Researcher: The target is a DUF4974 domain-containing protein from Paludibacter, possibly a single domain of it: MNYRKWTLTFFFITTFTVAQSQNIGKTKLEWNYNGTLDNVLKAIGDDYNIHFVYDSLQLQNINVTYYAFEENTLSRLFDEWKNQWNLFSYVEKDRTVLITNKPLTHNERKERITELTKK

The starting minibinder is: SSEELRKALIKYQEAQQALQHLEQQLRNNPGMSGQDRSALEAVIERARKYLPKTEKEYEKVKRQA

Predicted starting complex, target first:
Amino acid sequence: MNYRKWTLTFFFITTFTVAQSQNIGKTKLEWNYNGTLDNVLKAIGDDYNIHFVYDSLQLQNINVTYYAFEENTLSRLFDEWKNQWNLFSYVEKDRTVLITNKPLTHNERKERITELTKK
Amino acid sequence: SSEELRKALIKYQEAQQALQHLEQQLRNNPGMSGQDRSALEAVIERARKYLPKTEKEYEKVKRQA
């Protein structure tokens, strides 16, 4: 007789997990950013407490201009970078975003993060 | 706080500078394609709508300081 209560508890847990995963992607960028993608990621990371993990050599020749009036979310920018430069952005735990130049499986992402943050 | 006031002022000033730069791009490139011109005009319109939002926020924070 309590199946509706159990169903509501399950939906709450699922909704909370999805919302936590989407919080970084829903970040609204309120500042202008201009420069190399490497420097822009550093600036965004500092402004919003996001740990970007990437190989800086892979981003060396990419220039980005973003205006606050665009009122975009970070996930929108990730989609644009994927379309323009074939960059793949993976939102991971602990406010970490891995950026790669090729698609990775879940296990490859974990290994790549460890490799890039070693030291 | 004075830091909030400084940030609100910078956002307003940067919005003014961005709009001025984009309007200058339109004036300096009269030969651009119709598609490129329409895209730039859409960006300018977003910048024009955004600027008064930054002005209102700056004035609000200024009154609270």

How does it sit?

Modeller: All structures and binding changes here are computational predictions, not measurements. On the binder's first helix, Lys7, Ile10 and Lys11 lie against target Trp31, Lys11 forms a salt bridge with target Glu30, Glu14 meets target Asn32, and Ala18 touches target Tyr67 and Phe69. Binder Leu22 also reaches Phe69, as do Val43, Arg46, Ala47 and Tyr50 from the second helix. Binder Lys53 pairs with target Glu71.

Researcher: What does Ile10Trp + Arg46Trp do?

Modeller: It is strongly disfavored by the calculation. The original residues rest on target Trp31 and Phe69, and the candidate has no reliable pose. Either bulky indole could crowd the interface.

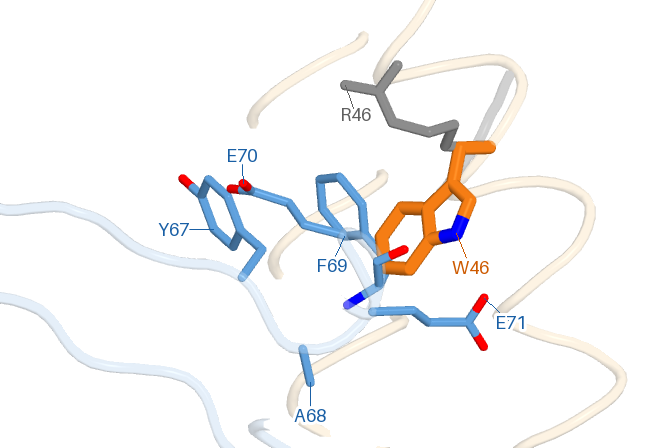
Arg46Trp overlaid on the earlier pose near target Tyr67 to Glu71, with the old side chain gray, the new one orange and target residues blue. In every panel, a dashed line is a polar contact in that particular model; the text counts only contacts that most of the models share.

Researcher: And Arg46Leu + Tyr50Arg?

Modeller: That ranks worse, and its placement is uncertain. Both positions border target Phe69, with binder Tyr50 also covering target Ala68 and Glu71. Losing that aromatic face may matter, but the edits can't be separated.

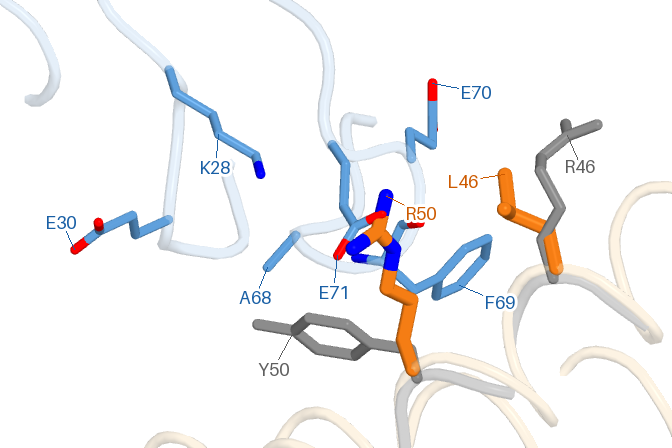
Arg46Leu + Tyr50Arg on the earlier pose, near target Ala68, Phe69 and Glu71.

Researcher: What about Leu22Lys?

Modeller: It is predicted to impair binding. Leucine gives target Phe69 a nonpolar neighbor, while lysine yields no dependable pose. A charge is probably costly at this spot.

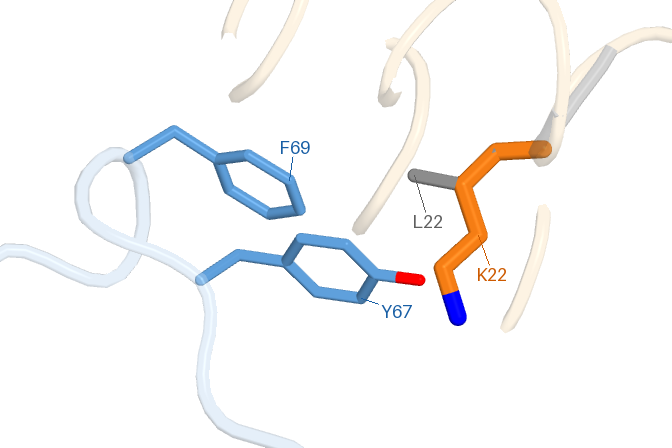
Leu22Lys on the earlier pose, beside target Tyr67 and Phe69.

Researcher: How does Leu22Thr + Ala47Arg fare?

Modeller: It ranks far worse, with no clear docking. Both original residues touch target Phe69. Threonine offers less hydrophobic surface, and arginine puts a long, charged chain where a methyl group sits, so either could be responsible.

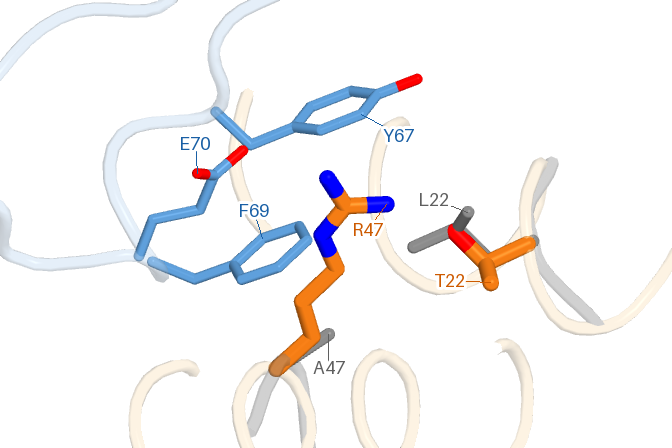
Leu22Thr + Ala47Arg on the earlier pose, with target Tyr67, Phe69 and Glu70.

Researcher: Lys7Arg + Tyr50Met?

Modeller: This is expected to be a much weaker binder, and its position is unresolved. Arginine keeps the charge beside target Trp31, while methionine removes a ring from against target Phe69. I suspect the ring, though neither edit appears alone.

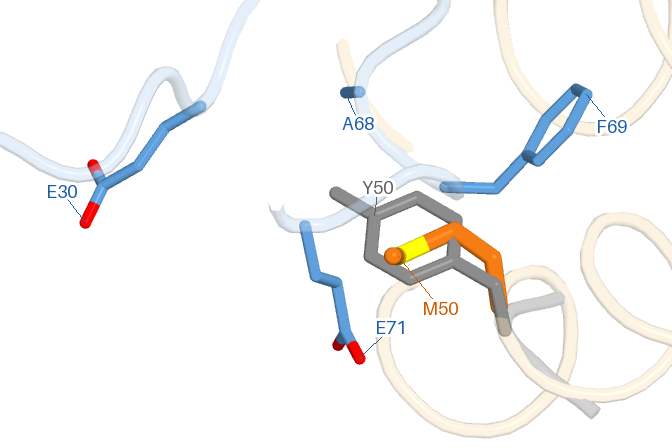
Tyr50Met on the earlier pose, near target Ala68, Phe69 and Glu71.

Researcher: What happens with Glu14Tyr + Ala18Lys?

Modeller: The pair is computed to be very unfavorable. Contacts with target Asn32, Tyr67 and Phe69 give way to an uncertain pose. Both replacements are larger, so crowding is plausible.

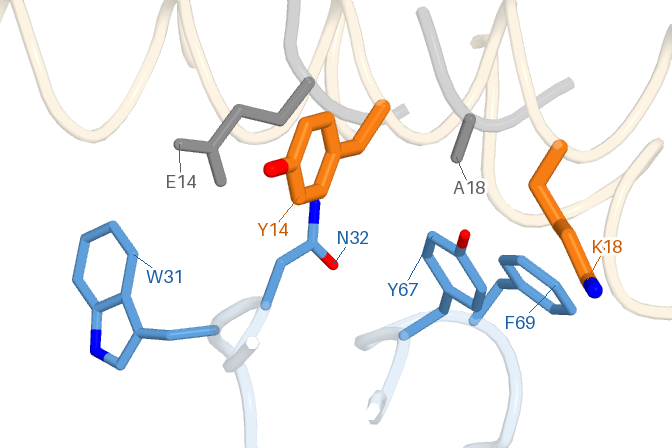
Glu14Tyr + Ala18Lys, with target Trp31, Asn32, Tyr67 and Phe69.

Researcher: And Lys7Ile + Arg46Lys?

Modeller: It ranks better and becomes the parent sequence. The pose shifts, but the two positions still lean on target Trp31 and Phe69, respectively. Isoleucine may give the indole a better hydrophobic partner, while lysine keeps a flexible, positive chain. The credit belongs to the pair.

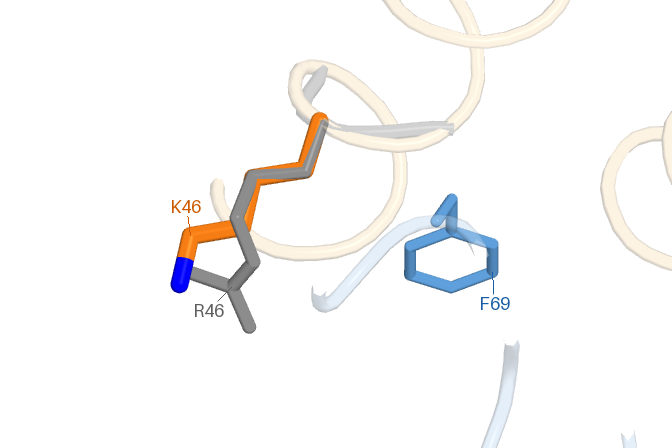
Arg46Lys beside target Phe69, with the old binder laid onto the new pose.

Researcher: What does Ala18Phe do?

Modeller: It is predicted to impair binding severely. Alanine fits against target Tyr67 and Phe69, whereas phenylalanine leaves no credible pose. There seems to be no room for another ring.

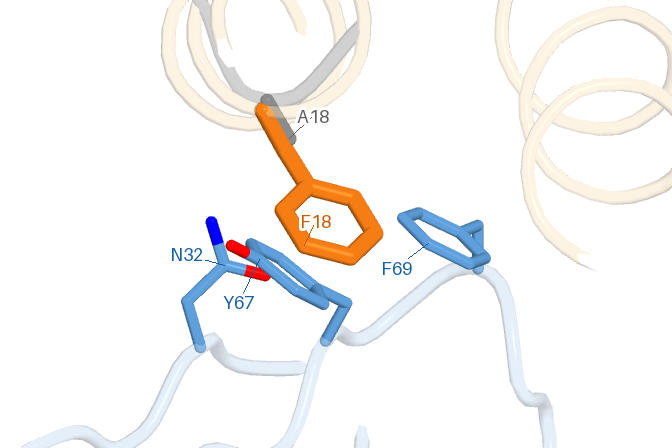
Ala18Phe on the earlier pose, near target Asn32, Tyr67 and Phe69.

Researcher: How about Ser38Ala?

Modeller: It ranks about the same and isn't kept. The pose moves, but neither residue at this second-helix position touches the target consistently.

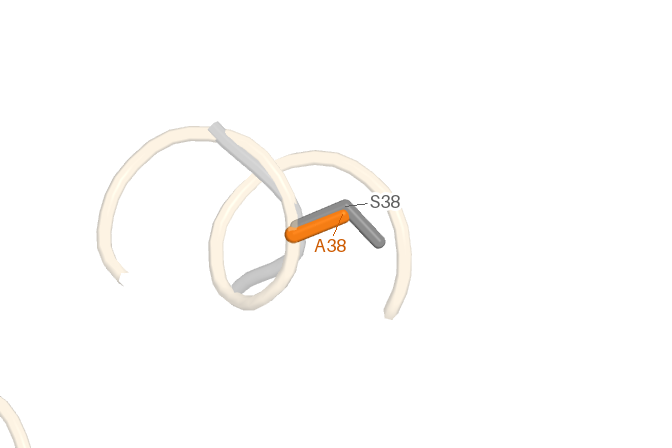
Ser38Ala, with no target residue near enough to draw.

Researcher: Glu14Asp?

Modeller: The calculation favors it, so it joins the parent sequence. The charge stays, the side chain shortens by one carbon, and the pose shifts. Both residues only graze target Trp31 and Asn32, so the contacts don't explain the gain.

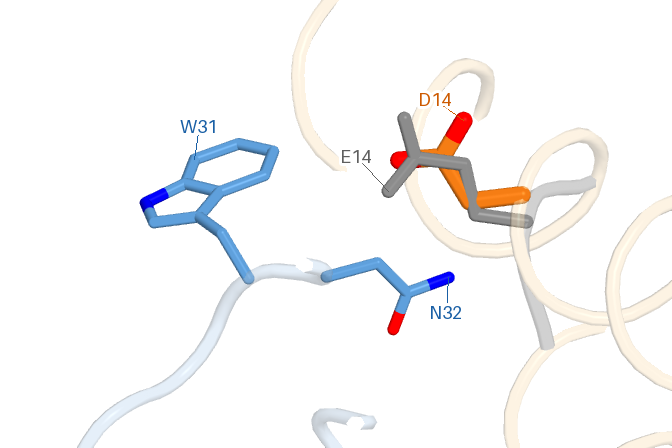
Glu14Asp beside target Trp31 and Asn32.

Researcher: What about Lys46Tyr?

Modeller: That is strongly disfavored by the calculation. Lysine lies along target Phe69, and with tyrosine the binder can't be placed reliably. A rigid ring may fit poorly where a flexible chain adapts, consistent with the earlier tryptophan candidate.

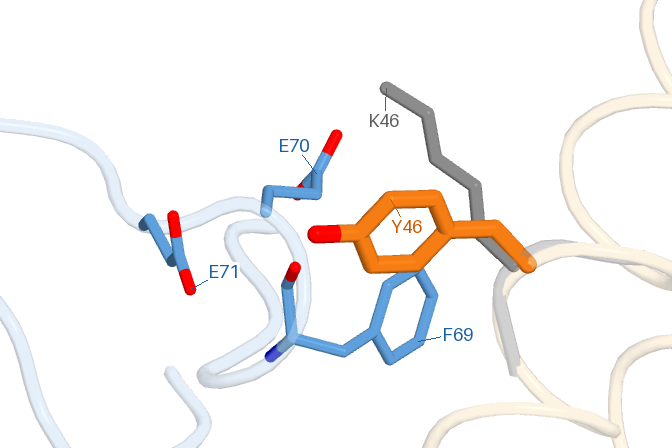
Lys46Tyr on the earlier pose, near target Phe69, Glu70 and Glu71.

Researcher: And Ile10Gly + Pro52Glu?

Modeller: This is expected to be a stronger binder, and both edits carry forward. Glycine gives up most of isoleucine's contact with target Trp31, and binder Leu22 loses a contact with target Tyr67. However, binder Asp14 now settles against target Asn32, with hydrogen bonds involving each residue's backbone. Glycine may allow that closer approach. Position 52 has no steady target contact either way, but removing proline could regularize the second helix.

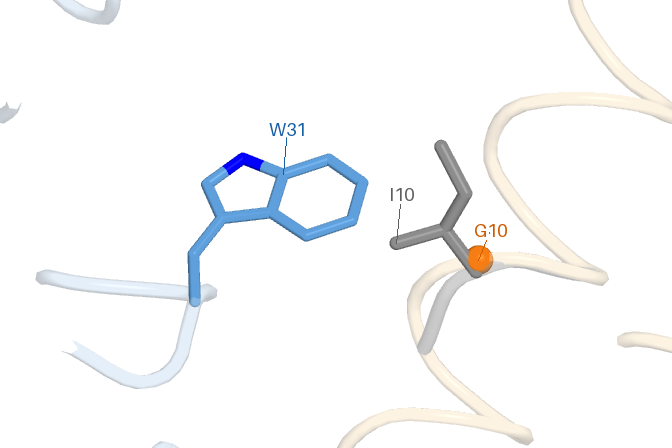
Ile10Gly beside target Trp31, with the old binder laid onto the new pose.

Researcher: How does Gln17Ser + Ala18Tyr fare?

Modeller: It ranks far worse and has no trustworthy pose. Binder Gln17 only brushes target Asn32, so the likelier cause is a ring forced against target Tyr67 and Phe69, as with Ala18Phe.

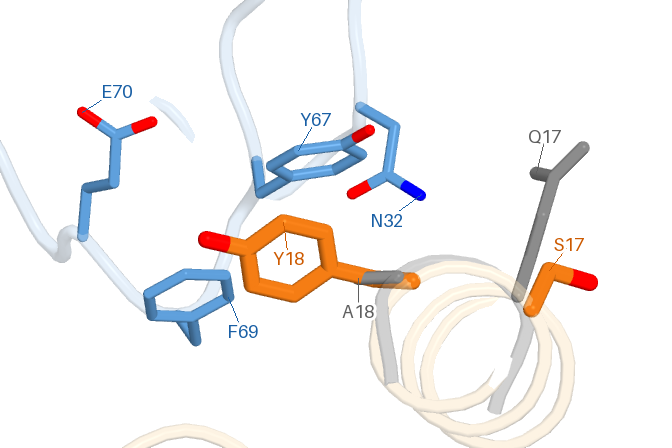
Gln17Ser + Ala18Tyr on the earlier pose, near target Asn32, Tyr67 and Phe69.

Researcher: Asp14Asn?

Modeller: It is computed to be unfavorable. Asparagine keeps the packing and hydrogen bonds with target Asn32, so the contacts offer no explanation. The lost negative charge may matter.

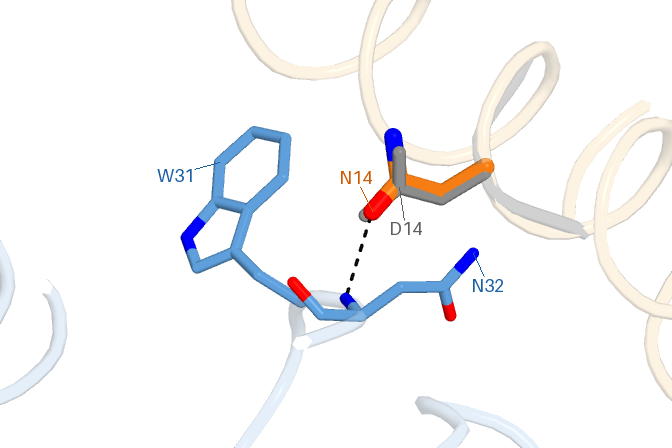
Asp14Asn near target Trp31 and Asn32, with the old binder laid onto the new pose.

Researcher: What happens with Ile7Tyr + Ala47Ile?

Modeller: The calculation disfavors it. Tyrosine keeps target Trp31, reaches target Phe11 and hydrogen-bonds to target Glu30, while isoleucine touches target Tyr67 as well as Phe69. But the pose shifts. Binder Lys11 stops packing against Glu30, Ala18 leaves Tyr67 as Leu22 reaches it, and Asp14 trades its backbone hydrogen bond to target Asn32 for other contacts. The added bulk may displace a better fit.

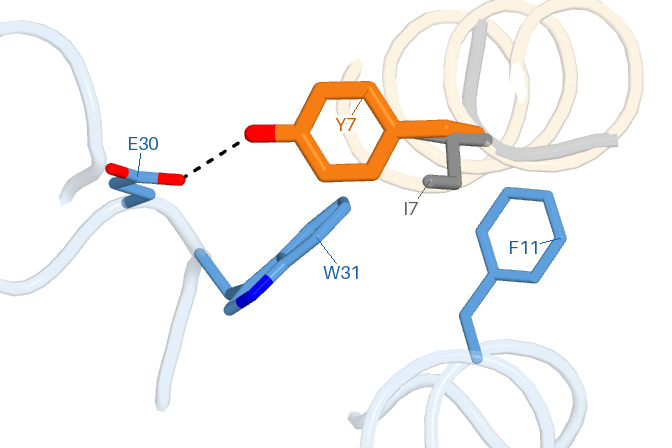
Ile7Tyr near target Phe11, Glu30 and Trp31, with the old binder laid onto the new pose.

Researcher: And Gly10Phe + His21Asp?

Modeller: It is expected to be a weaker binder. Phenylalanine adds packing against target Tyr3 and Trp31, and aspartate, like histidine, touches and hydrogen-bonds to target Tyr67. The contacts don't account for the loss, though the pose shifts, perhaps to accommodate the new ring.

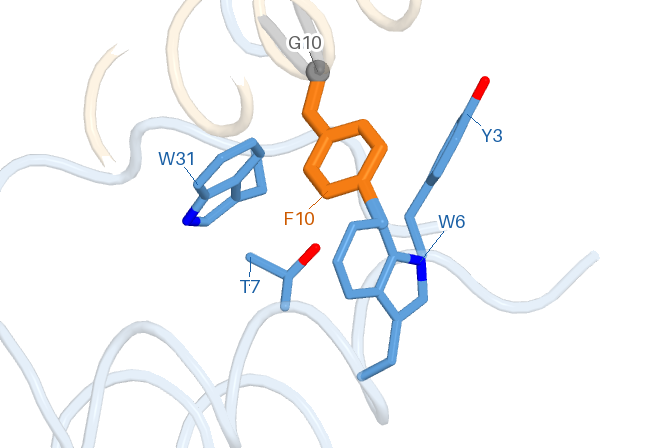
Gly10Phe near target Tyr3, Trp6, Thr7 and Trp31, with the old binder laid onto the new pose.

Researcher: What about Asp14Asn + Glu52Pro?

Modeller: It ranks far worse. Asparagine keeps its own backbone's hydrogen bond to target Asn32, but loses the bond to that residue's backbone and packs against target Trp31 instead. Since Asp14Asn alone costs less, proline appears to add harm without any steady target contact, possibly by bending the helix.

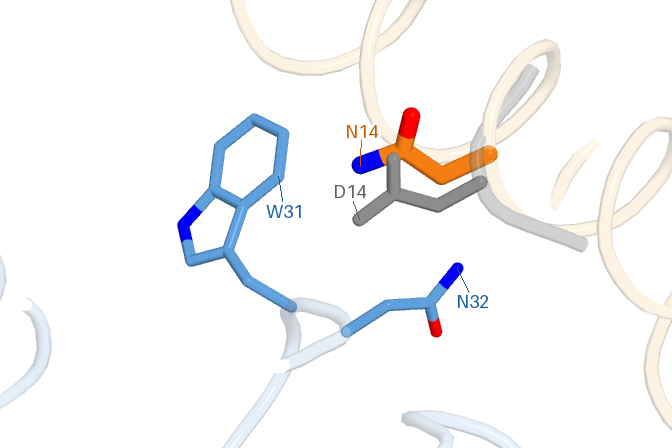
Asp14Asn beside target Trp31 and Asn32.

Researcher: Which design comes out best overall?

Modeller: The one carrying Lys7Ile + Ile10Gly + Glu14Asp + Arg46Lys + Pro52Glu. It ranks far better than the start, with a confidently predicted interface.

Its sequence is: SSEELRIALGKYQDAQQALQHLEQQLRNNPGMSGQDRSALEAVIEKARKYLEKTEKEYEKVKRQA

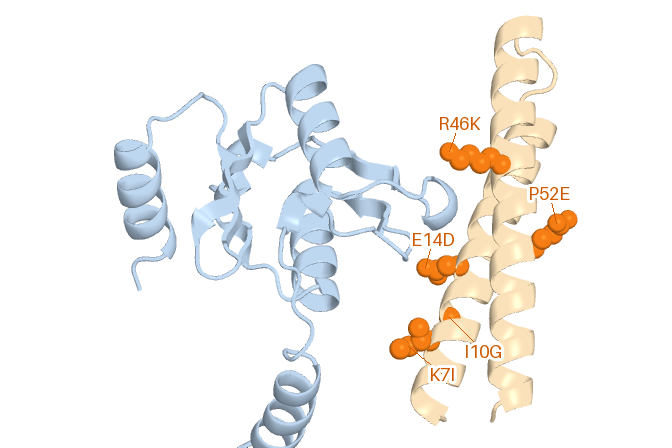
The final complex, with the target pale blue, the binder pale orange and side chains that differ from the start as orange spheres.

Researcher: So what does this target want from a binder?

Modeller: The predictions favor a close fit around target Phe69: small Ala18 and Ala47, hydrophobic Leu22 and Val43, flexible Lys46 and aromatic Tyr50. Binder His21 hydrogen-bonds to target Tyr67. By target Trp31, they favor nonpolar Ile7 with little bulk at binder position 10, and by target Asn32, the short, acidic Asp14. Binder Lys11 and Lys53 supply salt bridges to target Glu30 and Glu71.

The preferences at binder positions 7, 10, 47 and 50 rest on paired edits, and Lys11, Val43 and Lys53 are never varied. The clearest things to avoid, by these predictions, are rings at 18 or 46, lysine at 22, asparagine at 14 and proline at 52.